# An antibody on the helix and loop of an AlpA-family regulator

## The surface to be covered

The part of the target that matters here is a long helix near the C-terminal end of the chain, together with a short loop that lies beside it in the fold. The helix offers a mostly shallow, alanine-rich face with one large aromatic residue, a tryptophan. Glutamates become common toward its far end. The loop adds a lysine, a phenylalanine and a valine. A binder therefore meets greasy patches and charged ones side by side.

The target is an AlpA-family phage regulatory protein from Sphaerotilus, and the sequence used may be only one domain of it. The binder is an antibody Fv, a paired heavy-chain and light-chain variable domain. Every structure and every effect on binding described below was computed by a model, not measured at the bench.

Target sequence: MVSNTHPQATATPAPAEAKPDRLIRLAEVETLTGLKKSSLYNLLRAGKFVKPVRLSSRCTAWSYAAVQAWIQARITEAEAQQ

Starting antibody, heavy chain and light chain: VH: EVQLQQSGPELVKPGASVKMSCKASGYMFLVHPMHWVKQKPGQGLEWIGYIRPLLDETKYNEKFKGKATLTSDKSSSTAYMELSSLTSEDSAVYYCARGLAFDYWGQGTLVTVSA VL: DIVMTQSPATLSVTPGDRVSLSCRASQSVGKKLHWYRQKSHESPRLLIKYATRLDSGIPSRFSGSGSGSDFTLSINSVEPEDVGVYYCQNTNSEPYTFGSGTKLEIK

Here is the predicted structure of the unmutated complex.
């Protein structure tokens, strides 16, 4: 009798299989999160943002899926405080 | 539908360790914290700690630091708790529970520590 | 640690009665207070979240009130399936402590 009670405007069921992921660079991370580089790196140093993947000594990227999950977690936490 | 399926009962000897699992389905495992709760027979509920799987962030009730270790496996959507140096005081049912308001609970894992 | 004090420890009632269960926090928890019912041999079930918000699928006879340090769970007409132990829980500050519980029985 327990229903799914987490009210999400877009109830996205966990897919049976993961959506394809992709690597994104800092500029896209800034666009997706709305945060500037300095804010993102402050969160990273505090252990509060997704760790990047180092593709080379000069090439740093992030998982798109992990950044999206991070964003959703922030939204979920904000809704819970209402 | 959200489900949390926990591993089966454990009968163990004092001094041993046990590792139990909580398999999540029906929601985005990485988005929600997973909590662990202890209930001794006929007694109340005691919060152990949580793990946030996305960043592997853990927090522990001070009472359980050194006793419990929380981990997760993102690829299988499974959270784990290991209890070490078991004593009779560790005999209890252990629950996993999801989210900020513990809105879904596993069925519990019974641990019995017997000499 | 925030101590959650529940009263009464046991409540024996007749079906149809209106009941109120008390939960008091040793310091303010704002509205980060949740109520659960645990039936015999079952996992706890969330009833009320954030002091006043009825969880989905929970009958409307259940309600919650209060904020800060004084909270009440009410059942306006007790039914036999409401038998169990009721727990309140703080999630405002760690550790996320539970109350000792109120056992609800039918006479």
């Amino acid at each position: 009798m327990v229903s799914n009670t987490h009210p999400q405007a877009t109830a996205t069921p966990a897919p049976a299989e993961a959506k394809p992921d992709r690597l994104i660079r800092l500029a896209e991370v800034e666009t997706l999160t709305g945060l500037k580089k300095s804010s993102l790196y402050n969160l990273l140093r505090a252990g509060k943002f997704v760790k990047p993947v180092r593709l080379s000594s000069r090439c740093t990227a992030w998982s798109y899926a992990a950044v999206q999950a991070w964003i959703q977690a922030r939204i979920t936490e904000a809704e819970a405080q209402q | 539908e959200v489900q949390l399926q926990q591993s089966g009962p454990e009968l163990v000897k004092p001094g041993a360790s046990v590792k139990m699992s909580c398999k999540a389905s029906g929601y985005m495992f990485l988005v929600h914290p997973m909590h662990w709760v202890k209930q001794k027979p006929g007694q109340g509920l005691e919060w152990i700690g949580y793990i946030r799987p996305l960043l592997d962030e853990t927090k522990y009730n001070e009472k359980f630091k050194g006793k419990a270790t929380l981990t997760s496996d993102k690829s299988s959507s499974t959270a784990y708790m290991e209890l070490s140096s078991l004593t009779s005081e560790d005999s209890a049912v252990y629950y996993c529970a999801r989210g900020l308001a513990f809105d879904y609970w596993g069925q519990g894992t019974l641990v019995t520590v017997s000499a | 640690d925030i101590v959650m004090t529940q009263s009464p420890a046991t409540l024996s009632v007749t079906p149809g009665d209106r009941v109120s269960l008390s939960c008091r926090a040793s310091q303010s928890v704002g509205k980060k207070l949740h109520w659960y019912r645990q039936k015999s041999h079952e996992s706890p079930r969330l009833l009320i979240k954030y002091a006043t918000r009825l969880d989905s699928g929970i009958p409307s006879r259940f309600s919650g009130s209060g904020s800060g340090s004084d909270f009440t769970l009410s059942i306006n007409s007790v039914e036999p399936e409401d038998v169990g132990v009721y727990y309140c829980q703080n999630t405002n500050s760690e550790p996320y402590t539970f109350g000792s519980g109120t056992k609800l029985e039918i006479k």

Residues are numbered sequentially along each chain, not by an antibody numbering scheme. On the target, the helix residues of interest run from A66 to Q81, and the loop spans G47 to V50. The starting antibody was the first template, and its predicted pose was too uncertain for its contacts to be read.

## CDR-H1 and the light-chain loops

The first mutant carried V to T at heavy-chain position 31, in CDR-H1. What V31 touched in the template could not be said with any confidence. The mutant ranked lower, so the template was kept. T31 had no reliable contacts either. Threonine is close to valine in size but more polar, which may have mattered, though no contact was there to confirm it.

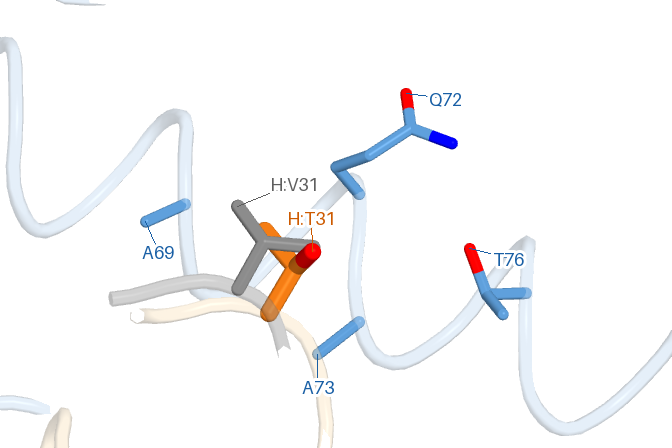
Heavy-chain V to T at position 31, with the old side chain in gray, the new one in orange and target residues A69, Q72, A73 and T76 in blue. Throughout, dashed lines are the polar contacts of just the one model drawn; some don't hold up in repeat predictions, and the text doesn't count them.

Next came Y to K at light-chain position 50, in CDR-L2. The contacts of Y50 were equally unreadable. This mutant ranked higher and became the new template. K50 was now modelled with a hydrogen bond to the backbone of E79 and with its chain against A80. A long, positively charged side chain probably suits this glutamate-bearing end of the helix.

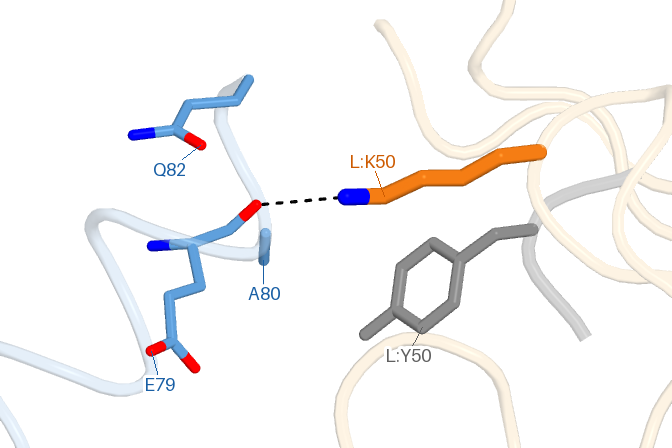
Light-chain Y to K at position 50, near target residues E79, A80 and Q82.

The same position was then changed from K to H. The substitution put at stake the hydrogen bond to the E79 backbone and the contact with A80. The mutant was predicted to impair binding, and the lysine stayed. H50 had no dependable placement against the target. Histidine is shorter than lysine and mostly uncharged at neutral pH, so it was probably a poorer match for the same spot.

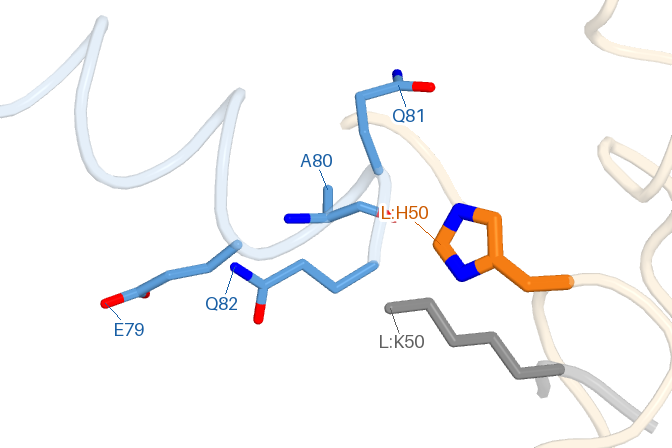
Light-chain K to H at position 50, near target residues E79, A80, Q81 and Q82.

In CDR-L3, N to Y at light-chain position 92 replaced a residue that made no lasting contact with the target. The mutant ranked level with the template, which was left unchanged. Y92 found no stable contact either, although the predicted pose moved. A larger aromatic ring can hardly help where it has nothing to rest on.

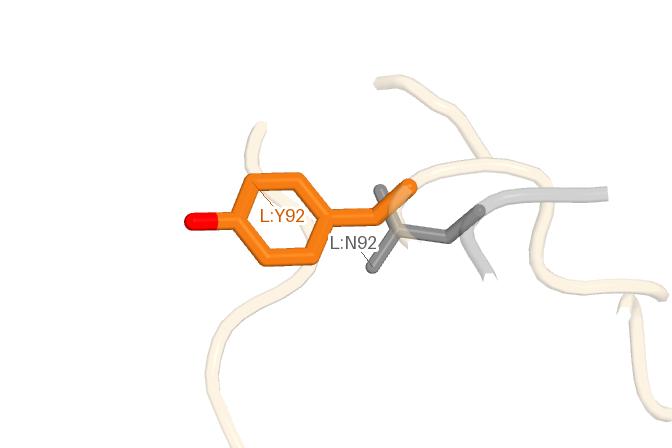
Light-chain N to Y at position 92, with no target residue close enough to be drawn.

## CDR-H3 and CDR-L1

The next mutant combined two substitutions: L to Y at heavy-chain position 100, in CDR-H3, and K to Q at light-chain position 32, in CDR-L1. In the template, L100 lay against T76 and A80, while K32 both packed on Q81 and hydrogen-bonded to it. The pair ranked far higher and became the new template. Y100 covered T76, E77 and A80, whereas Q32 only grazed A80 and Q81.

The pose also shifted. Heavy-chain L30 gained contact with A69, while heavy-chain R52 lost its contact with E77, and light-chain K50 lost the E79 and A80 contacts described earlier. The broader tyrosine may have contributed through its extra coverage of the helix, but the two substitutions came together and the gain cannot be divided between them.

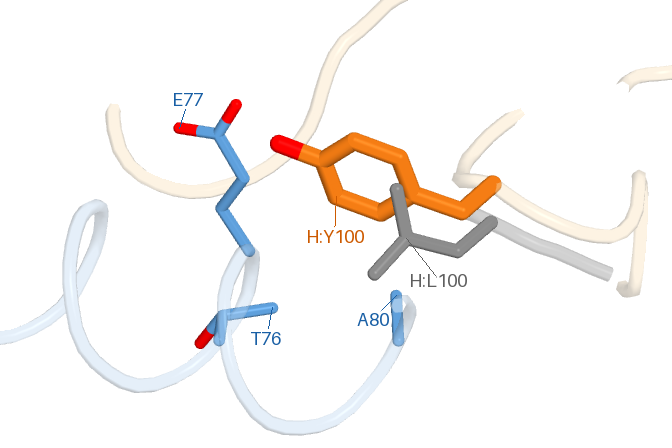
Heavy-chain L to Y at position 100, near target residues T76, E77 and A80.

## The heavy-chain loops over the helix

Attention moved to CDR-H2, with L to P at heavy-chain position 54. In the template, L54 packed against A69 and W70. The mutant ranked far lower and was not carried forward. P54 made only slight contact with A73, and the pose shifted. Neighboring L55 picked up W70, but heavy-chain M28 lost Q72. Proline is smaller and more rigid than leucine, so it probably could not replace the lost hydrophobic cover.

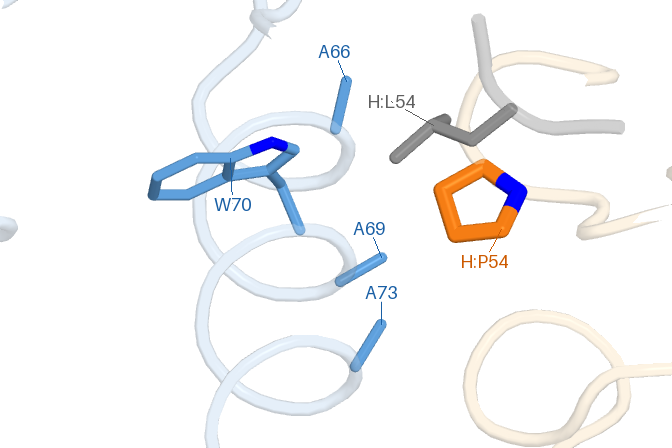
Heavy-chain L to P at position 54, near target residues A66, A69, W70 and A73.

L to I at heavy-chain position 30, in CDR-H1, was a subtler exchange. L30 rested on A69. The mutant ranked lower, and the template remained in place. I30 still rested on A69, and V31 now joined it there, while M28 again lost Q72 as the pose moved. Leucine and isoleucine are equally greasy and differ mainly in where they branch. The listed contacts do not clearly explain the drop.

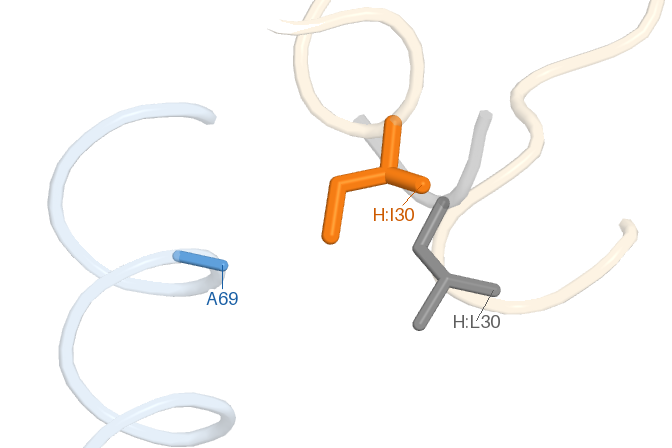
Heavy-chain L to I at position 30, near target residue A69.

## The light-chain edge and CDR-H1

Two light-chain substitutions were then made together: K to Y at position 50 and N to Y at position 92. In the shifted pose of the current template, K50 hydrogen-bonded to the backbones of A80 and Q82, and N92 still had no lasting contact. The double mutant was predicted to impair binding badly, and the template was kept.

Y50 retained a hydrogen bond to the A80 backbone and packed on A80, but the bond to Q82 was gone. Y92 touched nothing steadily. Elsewhere, heavy-chain V31 gained A69 and light-chain Q32 gained a hydrogen bond to the A80 backbone, while heavy-chain M28 lost Q72 and light-chain R53 lost its hydrogen bond to the Q82 backbone. Loss of the lysine's charge and reach is a plausible cause, since Y92 alone had been neutral. That earlier test used a different template, however, so the effect remains shared.

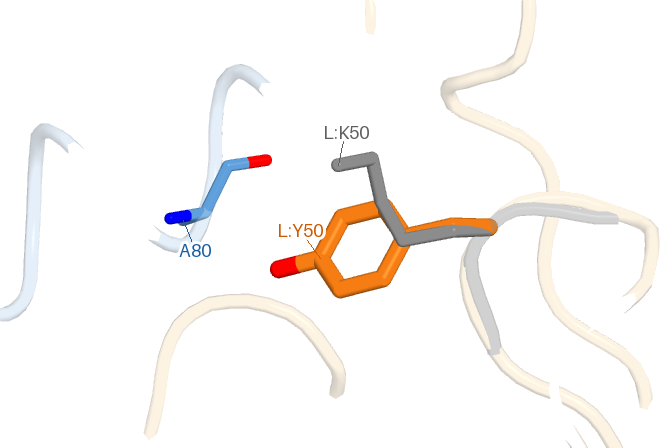
Light-chain K to Y at position 50, with the old binder laid onto the new pose, near target residue A80.

At heavy-chain position 28, in CDR-H1, M was changed to N. M28 packed on Q72. The mutant ranked higher and became the new template. N28 itself barely met A69, so the gain did not come from stronger contact at this position. The pose shifted, V31 settled on A69, and light-chain Q32 formed a hydrogen bond to the A80 backbone. Those same two contacts had appeared in the poor double mutant just before, so they cannot account for the improvement on their own.

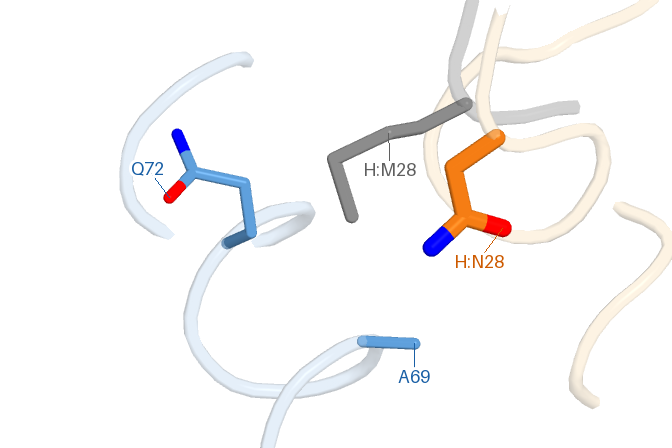
Heavy-chain M to N at position 28, near target residues A69 and Q72.

## The tip of CDR-H2 and its neighbors

The following mutant paired N to R at heavy-chain position 28 with L to R at heavy-chain position 55, in CDR-H2. N28 made only light contact with A69, while L55 packed on K48 and F49 in the target's loop. The pair ranked far lower, and neither arginine had a trustworthy pose. Putting a charged chain where leucine had met F49, close to the like-charged K48, was probably unfavorable. The share due to position 28 is unknown.

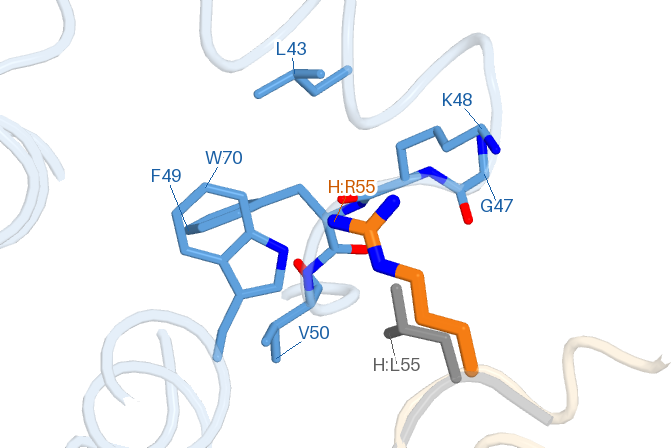
Heavy-chain L to R at position 55, laid onto the earlier design's pose, near target residues K48, F49, V50 and W70.

Back in CDR-H3, Y to M at heavy-chain position 100 tested a residue that spanned T76, E77 and A80. The mutant ranked lower, leaving the template as it was. M100 kept only A80. The pose shifted and R52 packed on E77, which did not make up the difference. Methionine is greasy but lacks tyrosine's broad ring, a likely reason for the narrower coverage.

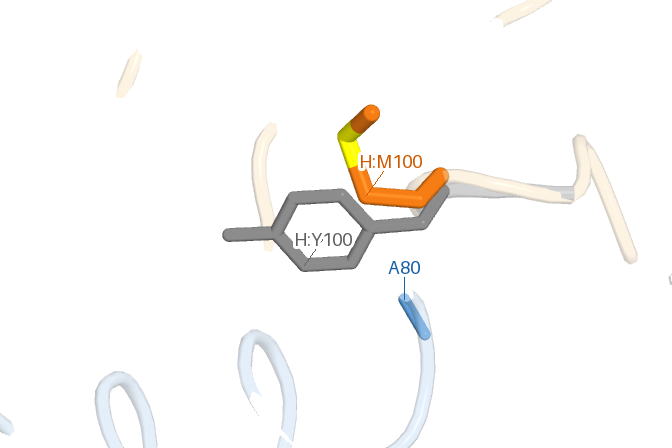
Heavy-chain Y to M at position 100, with the old binder laid onto the new pose, near target residue A80.

L to G at heavy-chain position 55 removed the side chain that packed on K48 and F49. The mutant was predicted to bind far less well and was set aside. G55 only brushed G47, and although L54 moved onto V50 in the shifted pose, that contact was no adequate substitute. With no side chain, glycine could not supply the lost hydrophobic contact.

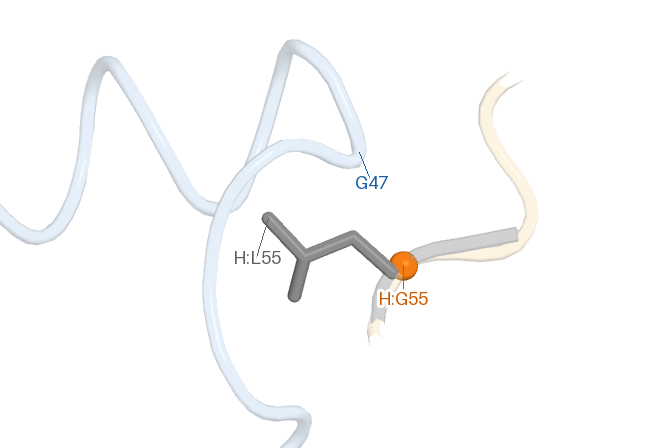
Heavy-chain L to G at position 55, with the old binder laid onto the new pose, near target residue G47.

The same leucine, with the same two contacts, was next replaced by D. This mutant also ranked far lower, and L55 stayed. D55 made only faint contact with G47 and K48. Around it, heavy-chain E57 formed a salt bridge with K48, but R52 gave up its salt bridge with E77 and came close to the like-charged K48, and L54 let go of A69. An opposite charge near K48 evidently did not compensate in the model, probably because aspartate cannot offer F49 the greasy surface that leucine does.

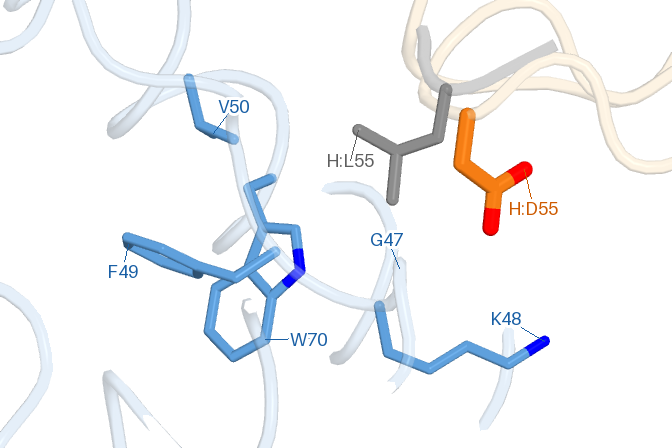
Heavy-chain L to D at position 55, near target residues G47, K48, F49, V50 and W70.

Another double mutant joined L to Q at heavy-chain position 54 with Y to D at heavy-chain position 100. In the template, L54 packed on A66, A69 and W70, and Y100 on T76, E77 and A80. The mutant ranked far lower, and neither new residue could be placed reliably. Polar glutamine is a poor match for the alanine and tryptophan surface, and aspartate would bring negative charge toward E77. Either change could have done the damage.

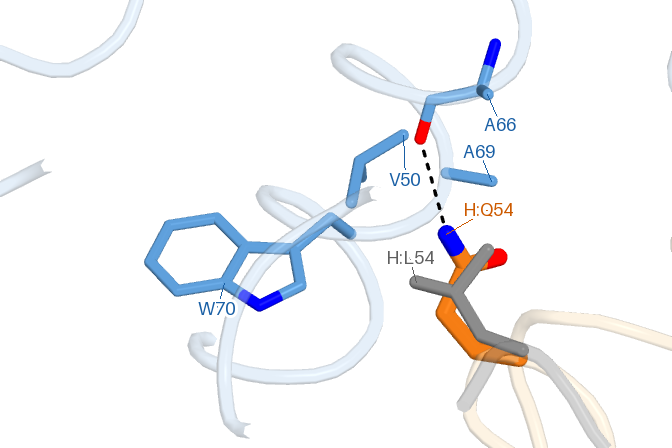
Heavy-chain L to Q at position 54, near target residues V50, A66, A69 and W70.

L to R at heavy-chain position 54 changed that leucine alone, with the same three contacts at stake. The mutant was predicted to impair binding severely, so the template stood. R54 had no dependable pose. A charged side chain probably pays too high a price for leaving water to sit against alanines and a tryptophan.

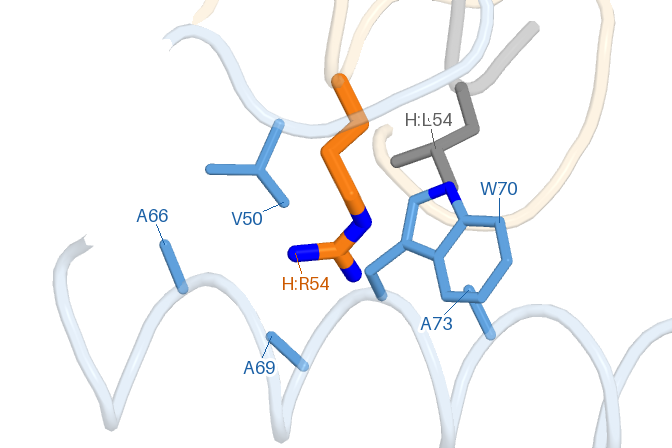
Heavy-chain L to R at position 54, near target residues V50, A66, A69, W70 and A73.

## The finished complex

The best design overall was the template that held N28 and Y100 in the heavy chain and Q32 and K50 in the light chain. It ranked far higher than the starting antibody, and its predicted interface was confident.

Final antibody, heavy chain and light chain: VH: EVQLQQSGPELVKPGASVKMSCKASGYNFLVHPMHWVKQKPGQGLEWIGYIRPLLDETKYNEKFKGKATLTSDKSSSTAYMELSSLTSEDSAVYYCARGYAFDYWGQGTLVTVSA VL: DIVMTQSPATLSVTPGDRVSLSCRASQSVGKQLHWYRQKSHESPRLLIKKATRLDSGIPSRFSGSGSGSDFTLSINSVEPEDVGVYYCQNTNSEPYTFGSGTKLEIK

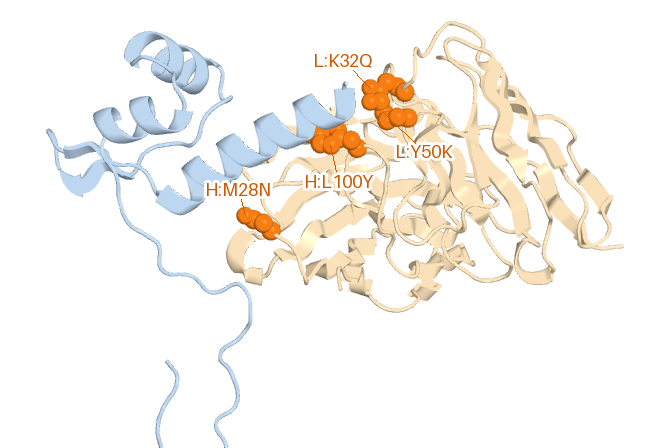
The whole final complex, with the target in pale blue, the binder in pale orange and the side chains that differ from the start shown as orange spheres.

## What this target wants from a binder

The predictions favored a greasy heavy-chain center. Position 54 needed leucine against A66, A69 and W70: proline and arginine each failed badly there alone, as did glutamine alongside a second change. Position 55 needed leucine against K48 and F49. Glycine and aspartate failed, and so did arginine in a pair. In CDR-H1, L30 and V31 were preferred over isoleucine and threonine, while position 28, at the margin, favored asparagine over methionine.

At heavy-chain position 100, a broad aromatic residue was favored over methionine for covering T76, E77 and A80. At the helix end, light-chain position 50 favored a long, positively charged lysine that could reach backbone groups. The value of Q32 was never separated from that of Y100, and light-chain position 92 seemed to offer little.

The things to avoid were polar, charged or missing side chains at the two CDR-H2 leucines, and the assumption that one new salt bridge can repay lost hydrophobic contact. Whether the final antibody truly binds remains to be tested.